Mutational analysis of an antibody Fv against a thioredoxin fold protein

The target was a thioredoxin fold domain-containing protein from Bacteroidota, possibly one domain of it: MILGSLVLSSHCFSQLKEYSFPEIDSLQQVEPRKTVVFIHTSWCTYCSMMNKSVFGDEKIADILNEKYYYVPLDAEGEKNIDFAGKTFKFIPNGMNTGIHELATALGTIDGKLSYPTLVILNEKYEIVFQYGGLLDRESVKEILLN

The starting Fv, numbered sequentially along each chain, was: VH: QVQLQESGAEVMKPGASVKISCKATGYTFTNYFMEWVKQRPGHGLEWIGEIDPYFGKAYYNEKFKGKATFTADTSSNTAYMQLSSLTSEDSAVYYCARGSDYLEYWGQGTTLTVSS VL: DIELTQSPATLSVTPGDSVSLSCRASQSIDMLLHWYQQKSHESPRLLIKYANTLESGIPSRFSGSGSGTDFTLSINSVETEDFGMYFCQQSSDSTYTFGGGTKLEIK

The two are predicted to dock like this:
């Protein structure tokens, strides 16, 4: 089989590698990187748009895979999350509603948590960037490269 | 103000190659993707692909892989598209555009005619 | 690839008429749909981004609506300068695609 035309996609189609918070605790010991946390919900339209146009974009995925650990965080996820020596849990606030502690801890800006929220942590898990709202891929590219 | 200036019209023979330039002014060239779009009469607009001038990495619509090659020269703030093995199907107007999710700024277009 | 189907292909109107142009996506693209105008011998011009957000400098007689798969560009009281081609474009996946276009022409 002649592989020339098949291989001439020469890039890997970069799927964005997603990490969990416990994985990052281990990885920081051997390969320190900044962490990008994307705080979202399943019903958030702007979150869906960013997943398609930004995090589904192979050029953004290349930057994230090379320079960062990328962690999607469902703000209404019910599973306990171990991170930075602490266990974070879902906090109910109504009959089938609630907010995950870690989403509140990372994503609250001026007393409010909105979706989506993009957060960047340094290698010591200090917040170095937070923004609530829709971002286009040019804005995300600029944020990730600076 | 953002301005994209493309190179002039080209008349080429089948089988040749051509290189179209797009000079960017009015913004930081490496901060933005450069898009390339093909327009044939009656065929509308086709996205060819884009280049990230910061890394020099190009990304192509599968339809144009092997046909188009993108490069960027950050010293002159100029993006290039090379089209190879030209056929009459390549006769079109070619635009560069500065892109995000949408294409806000467009070059004036470069007309390519491929005829024997 | 996500296919965009524009209708009608041609729309003949008199200045002062109000019109609606349709763009339908082959799968949900949320609001990742953008509209362009192209007059004869000119480059495309962005009109509307994210389905309903008017680009700066575009007259308010243009508006957009829709989400998911069905989108509409509306022009209230068409002016002579509005005749030309109209295209939709999606940015929902890594390969951008355009609709086939709607020609707005004088009756």
């Amino acid at each position: 089989m002649i592989l020339g035309s098949l291989v001439l996609s020469s890039h890997c189609f970069s799927q964005l590698k997603e990490y969990s918070f416990p994985e990052i605790d281990s990885l920081q010991q051997v390969e320190p990187r900044k962490t990008v946390v994307f705080i979202h919900t399943s019903w958030c339209t702007y979150c869906s748009m960013m997943n398609k146009s930004v995090f589904g974009d192979e050029k953004i995925a290349d930057i994230l895979n090379e320079k960062y650990y990328y962690v999607p965080l469902d703000a209404e996820g019910e599973k306990n999350i171990d991170f930075a020596g602490k266990t974070f849990k879902f906090i109910p606030n109504g009959m089938n509603t609630g907010i995950h502690e870690l989403a509140t801890a990372l994503g609250t800006i001026d007393g409010k948590l909105s979706y989506p929220t993009l957060v960047i942590l340094n290698e010591k898990y200090e917040i170095v960037f937070q923004y609530g709202g829709l971002l286009d891929r040019e804005s995300v590219k600029e944020i990730l490269l600076n | 103000q953002v301005q994209l200036q493309e190179s002039g019209a080209e008349v080429m023979k089948p089988g040749a190659s051509v290189k179209i330039s797009c000079k960017a002014t009015g913004y930081t060239f490496t901060n933005y993707f450069m898009e390339w779009v093909k327009q044939r009469p009656g065929h509308g607009l086709e996205w060819i692909g884009e280049i990230d001038p910061y890394f020099g990495k190009a990304y192509y619509n599968e339809k144009f892989k092997g046909k188009a090659t993108f490069t960027a020269d950050t010293s002159s703030n100029t993006a290039y598209m090379q089209l190879s093995s030209l056929t009459s199907e390549d006769s079109a107007v070619y635009y560069c555009a500065r892109g995000s999710d949408y294409l806000e700024y467009w070059g004036q277009g470069t007309t390519l005619t491929v005829s024997s | 690839d996500i296919e965009l189907t524009q209708s009608p292909a041609t729309l003949s109107v008199t200045p002062g008429d109000s019109v609606s142009l349709s763009c339908r996506a082959s799968q949900s693209i949320d609001m990742l749909l953008h509209w362009y105008q192209q007059k004869s011998h000119e480059s495309p011009r962005l009109l509307i981004k994210y389905a309903n957000t008017l680009e700066s400098g575009i007259p308010s007689r243009f508006s957009g609506s829709g989400s998911g798969t069905d989108f509409t560009l509306s022009i209230n009281s068409v002016e002579t300068e509005d005749f030309g081609m109209y295209f939709c474009q999606q940015s929902s996946d890594s390969t951008y695609t355009f609709g086939g276009g709607t020609k707005l022409e004088i009756k």

Every structure and effect described here came from computational prediction, and none was measured.

The first variant combined heavy-chain S100F with light-chain S91A. S100 had hydrogen-bonded to target D136 and R137 and lain against E138, while S91 only grazed target S53. Once these mutations were introduced, the binder was predicted to become much weaker. No reliable pose emerged, perhaps because a phenyl ring could not replace a small hydroxyl in so polar a site.

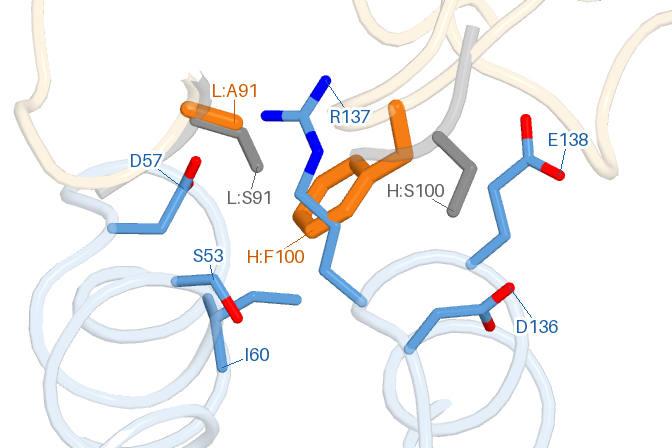
Heavy-chain S100F and light-chain S91A laid onto the earlier pose near target S53, D136, R137 and E138, with old side chains gray, new ones orange and target residues blue. Dashes in these pictures mark polar contacts in a single prediction; a bond that most other predictions lack is treated as absent in the text.

Heavy-chain Y32N and Y54E came next, with light-chain S92F. The tyrosines had rested on target E138 and L145, respectively, and S92 had brushed target K52. This variant was predicted to be a far worse binder than the incumbent, still the starting design. Its placement was uncertain, but glutamate would plausibly be a poor partner for the nonpolar L145.

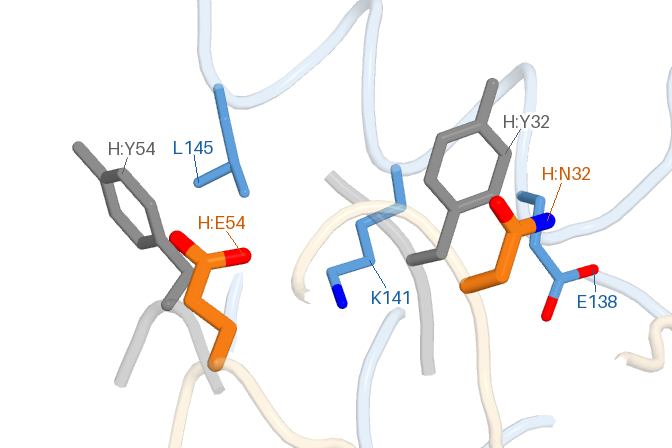
Heavy-chain Y32N and Y54E with target E138, K141 and L145.

Another variant carried heavy-chain Y32D, F33Q and D101W. Y32 had lain on target E138, F33 had packed against target K59, R137 and K141, and D101 had hydrogen-bonded to target S53. The set was predicted to underperform the incumbent. With no dependable pose, possible causes included repulsion from E138, loss of the ring at 33 and crowding at 101.

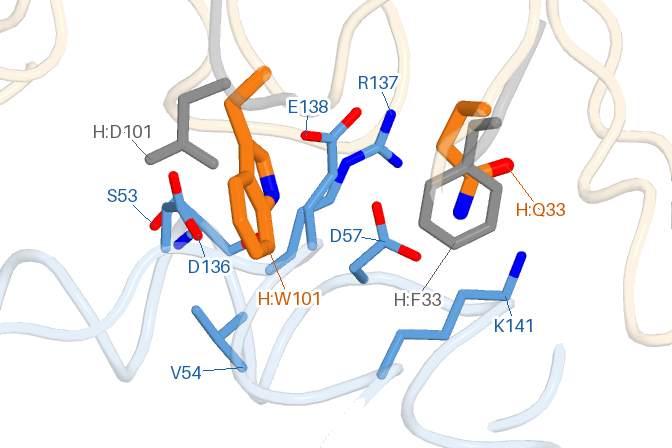
Heavy-chain D101W and F33Q laid onto the earlier pose near target S53, R137 and K141.

Heavy-chain D52N and G99D were joined by light-chain L32F. D52 had formed a salt bridge with target K141, G99 had skirted target E138, and L32 had nestled against target M49, K52 and S53. With these changes, predicted binding became much weaker, and the complex could not be modelled confidently. Removing an acid from beside a lysine while adding one beside a glutamate probably worked against the target's charge pattern.

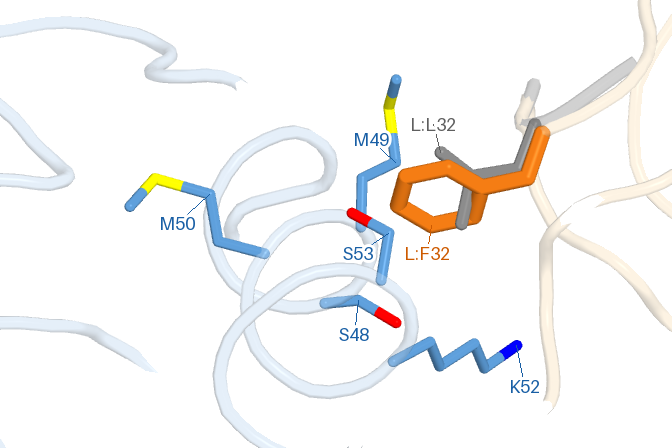
Light-chain L32F laid onto the earlier pose near target M49, K52 and S53.

Heavy-chain F33Y was paired with light-chain I29V. F33 had sat among target K59, R137 and K141, whereas I29 scarcely reached target K52. The model rated this variant a far worse binder than the incumbent and found no convincing pose. The added hydroxyl may have been hard to accommodate, although shortening I29 could also have disturbed its loop.

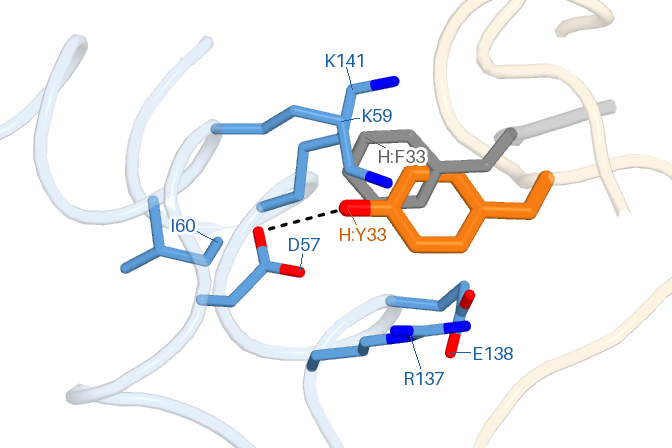
Heavy-chain F33Y with target K59, R137 and K141.

Heavy-chain F33W and D101N were then combined with light-chain L32I, altering the ring against target K59, R137 and K141, the hydrogen bond to target S53, and the packing on target M49, K52 and S53. The set was predicted to outperform the incumbent, and it was carried forward. W33 additionally reached target I60, and I32 kept the leucine's contacts. N101 hydrogen-bonded to the backbone of target S53 and R137 and packed on D136 and R137. Light-chain S94 gained hydrogen bonds to target E58 and K59, while heavy-chain S100 lost its bond to D136. A neutral amide, able to donate hydrogen bonds, may have suited the neighborhood of D136 better than an acid, though no mutation was tested alone.

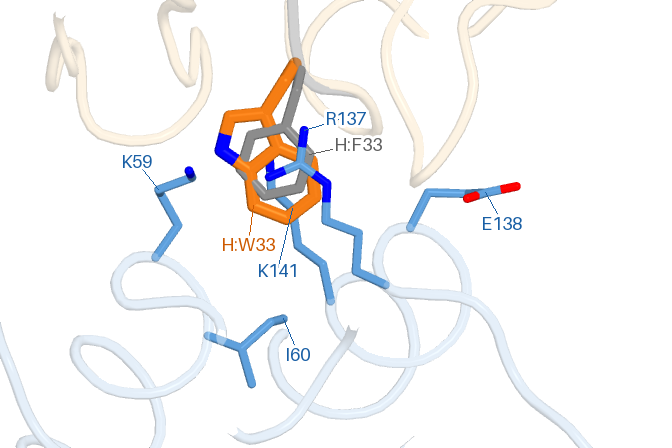
Heavy-chain F33W with target K59, I60, R137 and K141.

On this background, heavy-chain W33F accompanied S100Y. W33 had contacted target K59, I60, R137 and K141, and S100 had hydrogen-bonded to target R137 and E138. Once both were introduced, the binder was predicted to become much weaker, with no trustworthy pose. Since phenylalanine had already fitted at 33, the bulky ring at 100 was the likelier cause.

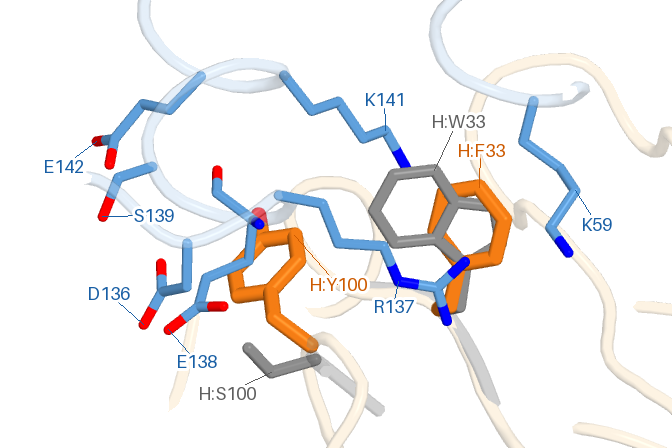
Heavy-chain W33F and S100Y laid onto the earlier pose near target K59, D136, R137, E138 and K141.

Heavy-chain S100E replaced the same serine beside target R137 and E138, while light-chain S28G removed a side chain at the fringe of target K52. The variant was predicted to be a far worse binder than the incumbent. Its pose was unresolved, but a glutamate between target D136 and E138 would probably be repelled.

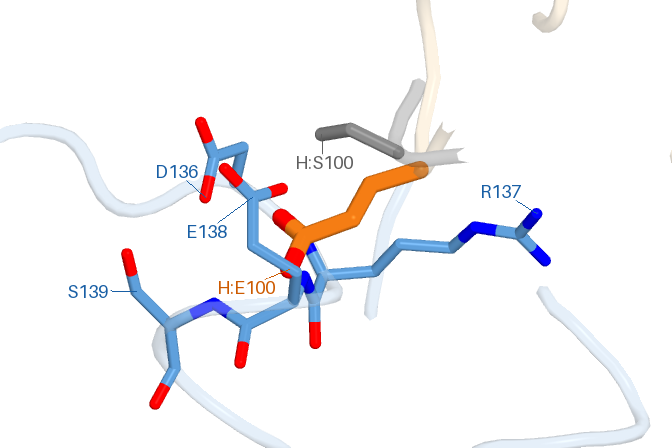
Heavy-chain S100E laid onto the earlier pose near target D136, R137 and E138.

The next variant carried light-chain I32M, S92F and Y96W. I32 had packed on target M49, K52 and S53, S92 had grazed the latter two, and Y96 had hydrogen-bonded to and leaned on target R137. This set was predicted to fall far short of the incumbent, and it yielded no reliable complex. Loss of the tyrosine hydroxyl or the added bulk could have been responsible.

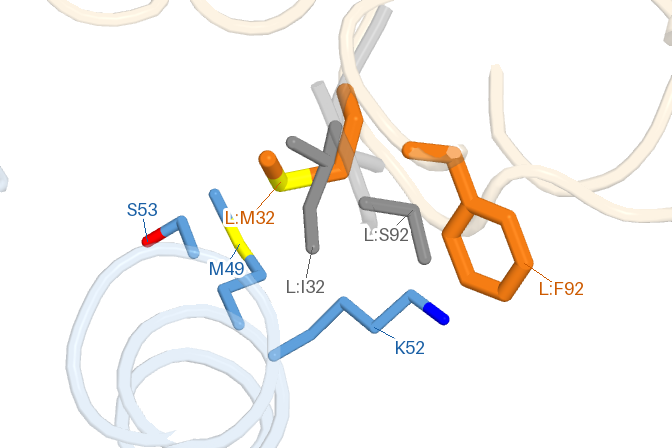
Light-chain I32M and S92F with target M49, K52 and S53.

Heavy-chain Y32S and Y102F followed. Y32 had rested against target E138, and Y102 had hydrogen-bonded to target D136. With these mutations, the binder was predicted to become much tighter, and it became the incumbent. S32 hydrogen-bonded to E138 and, through its backbone, to target K141, while F102 packed on D136. Heavy-chain S100 regained its bond to D136 and added one to the E138 backbone, although heavy-chain F55 left target K67. The smaller side chains may together have let the loops settle closer to the acidic patch.

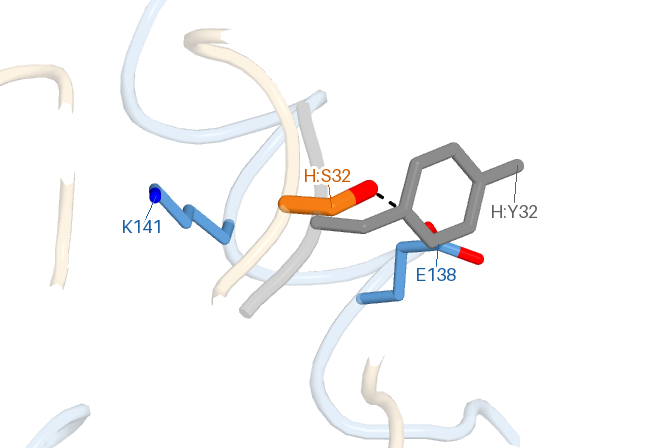
Heavy-chain Y32S with target E138 and K141.

Heavy-chain W33Y and Y54N changed the rings lying against target K59, I60, R137 and K141 and against target L145, respectively. The variant was predicted to be a far worse binder than the incumbent. Y33 no longer reached I60, and N54 still touched L145. Light-chain S94 lost hold of target E58, and heavy-chain Y59 no longer packed on target D62. These modest shifts did not clearly explain so large a drop, though both new residues brought polar groups to nonpolar contacts.

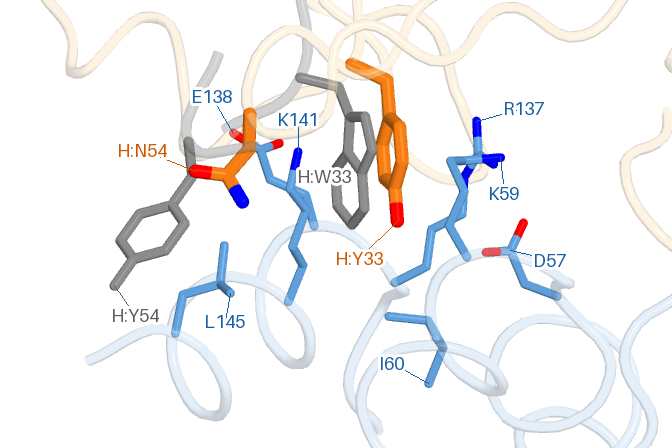
Heavy-chain W33Y and Y54N with target K59, I60, R137, K141 and L145.

Heavy-chain W33L and R98F were combined with light-chain I32L. W33 had occupied the site between target K59 and K141, R98 had formed a salt bridge with target E138, and I32 had covered target M49, K52 and S53. The set was predicted to underperform the incumbent by a wide margin, with no credible pose. Leucine had served at light-chain 32 originally, so suspicion fell on the lost ring and salt bridge.

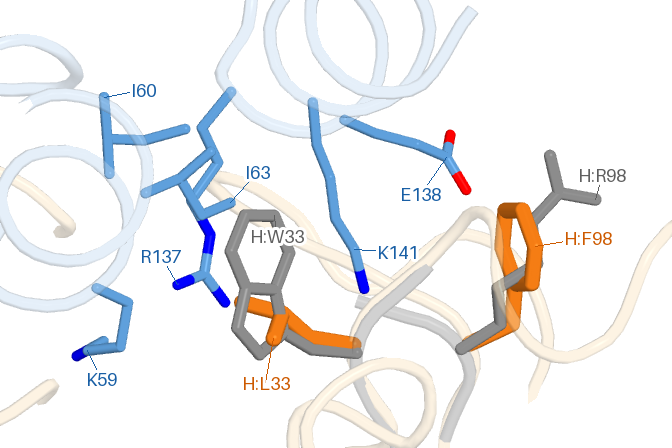
Heavy-chain W33L and R98F laid onto the earlier pose near target K59, R137, E138 and K141.

Light-chain S28T and S91N altered serines in glancing contact with target K52 and S53, respectively. Once they were introduced, predicted binding was neither appreciably tighter nor weaker, and the incumbent stayed. Both residues remained marginal, with N91 also brushing target R137. Light-chain S94 gained a hydrogen bond to the target G56 backbone, while heavy-chain S100 and Y59 shed some contacts. These peripheral positions apparently tolerated modest polar changes.

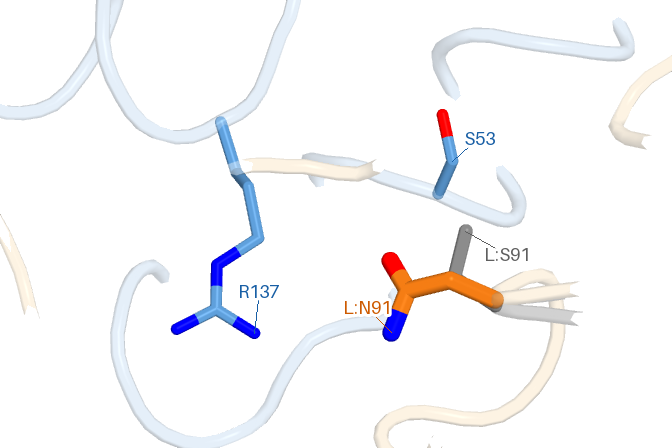
Light-chain S91N with target S53 and R137.

Heavy-chain S32W and E50W were tried with light-chain Y96D. S32 had hydrogen-bonded to target E138 and K141, E50 had formed salt bridges with target K59 and R137 despite the nearby target D57, and Y96 had hydrogen-bonded to R137. The model judged this a far worse binder than the incumbent and could not place it securely. The tryptophans probably crowded the site while removing polar partners.

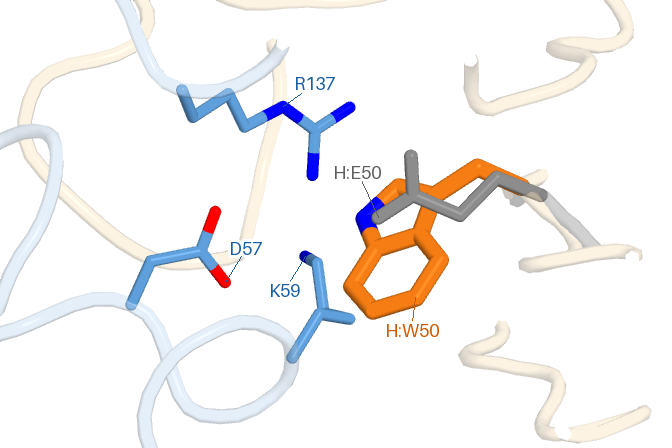
Heavy-chain E50W laid onto the earlier pose near target D57, K59 and R137.

Heavy-chain W33F was next paired with Y59G. W33 had packed on target K59, I60, R137 and K141, while Y59 had lain along target E58, K59 and D62 and hydrogen-bonded to D62. The pair was predicted to outperform the incumbent and was adopted. F33 gave up I60, and G59 hardly touched K59. Heavy-chain D52 now packed on K59, heavy-chain S100 bonded to the R137 backbone and light-chain D30 met target M49, while a few other contacts lapsed. The contacts did not readily explain the gain, but neither the reach to I60 nor the tyrosine appeared essential.

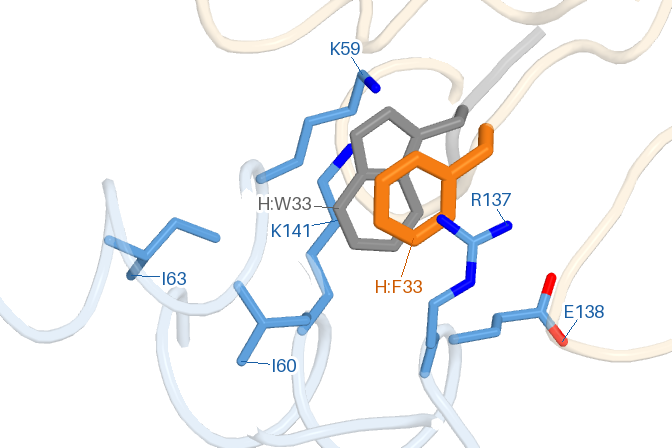
Heavy-chain W33F with target K59, I60, R137 and K141.

Heavy-chain F33A and F102L replaced the rings packed against target K59, R137 and K141 and against target D136, respectively. With both introduced, the binder was predicted to become much weaker, and its pose was uncertain. Alanine probably left the long stems of the basic side chains unsupported, although the change at 102 may have contributed.

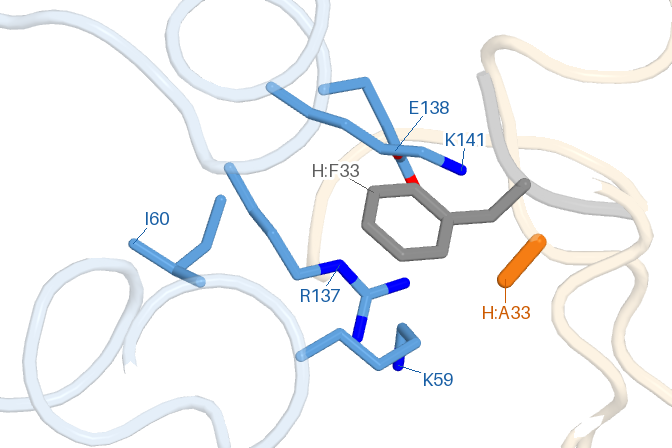
Heavy-chain F33A with target K59, R137 and K141.

Heavy-chain Y54D was combined with light-chain S91A. Y54 had hydrogen-bonded to target K67 and packed on both K67 and L145, while S91 just reached target S53. The variant was predicted to be a far worse binder than the incumbent, without a dependable pose. A short acid probably could not replace the ring against L145, although S91A, which also appeared in an earlier weakened variant, could not be excluded.

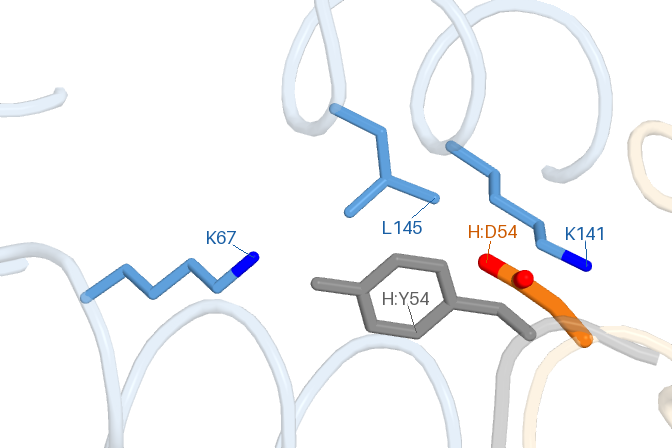
Heavy-chain Y54D with target K67, K141 and L145.

The best design overall carried heavy-chain Y32S, Y59G, D101N and Y102F and light-chain L32I, with heavy-chain F33 restored. It had a confidently modelled interface and was predicted to bind far better than the starting Fv: VH: QVQLQESGAEVMKPGASVKISCKATGYTFTNSFMEWVKQRPGHGLEWIGEIDPYFGKAGYNEKFKGKATFTADTSSNTAYMQLSSLTSEDSAVYYCARGSNFLEYWGQGTTLTVSS VL: DIELTQSPATLSVTPGDSVSLSCRASQSIDMILHWYQQKSHESPRLLIKYANTLESGIPSRFSGSGSGTDFTLSINSVETEDFGMYFCQQSSDSTYTFGGGTKLEIK

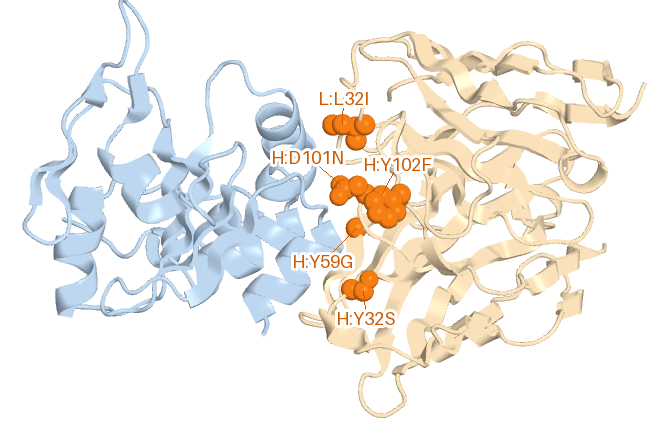
The final complex, with the target pale blue, the binder pale orange and side chains that differ from the start shown as orange spheres.

Although mutations were always tested in groups, the predictions favored a consistent chemistry. Target K59, R137 and K141 were best met by phenylalanine or tryptophan at heavy-chain 33, surrounded by the acidic heavy-chain E35, E50 and D52 and the hydroxyl of light-chain Y96. The stretch from target D136 to E138 suited small, neutral hydrogen-bonding residues at heavy-chain S32, S100 and N101, supported by the charge of R98 and the ring of F102. Toward the edges, the favored designs kept heavy-chain Y54 on target K67 and L145, and light-chain M31, I32 and Y50 on target M49. The predictions argued against added acids near D136 and E138, large residues at heavy-chain 100, tyrosine or nonaromatic residues at heavy-chain 33, short or acidic replacements for heavy-chain Y54, and the removal of established salt bridges.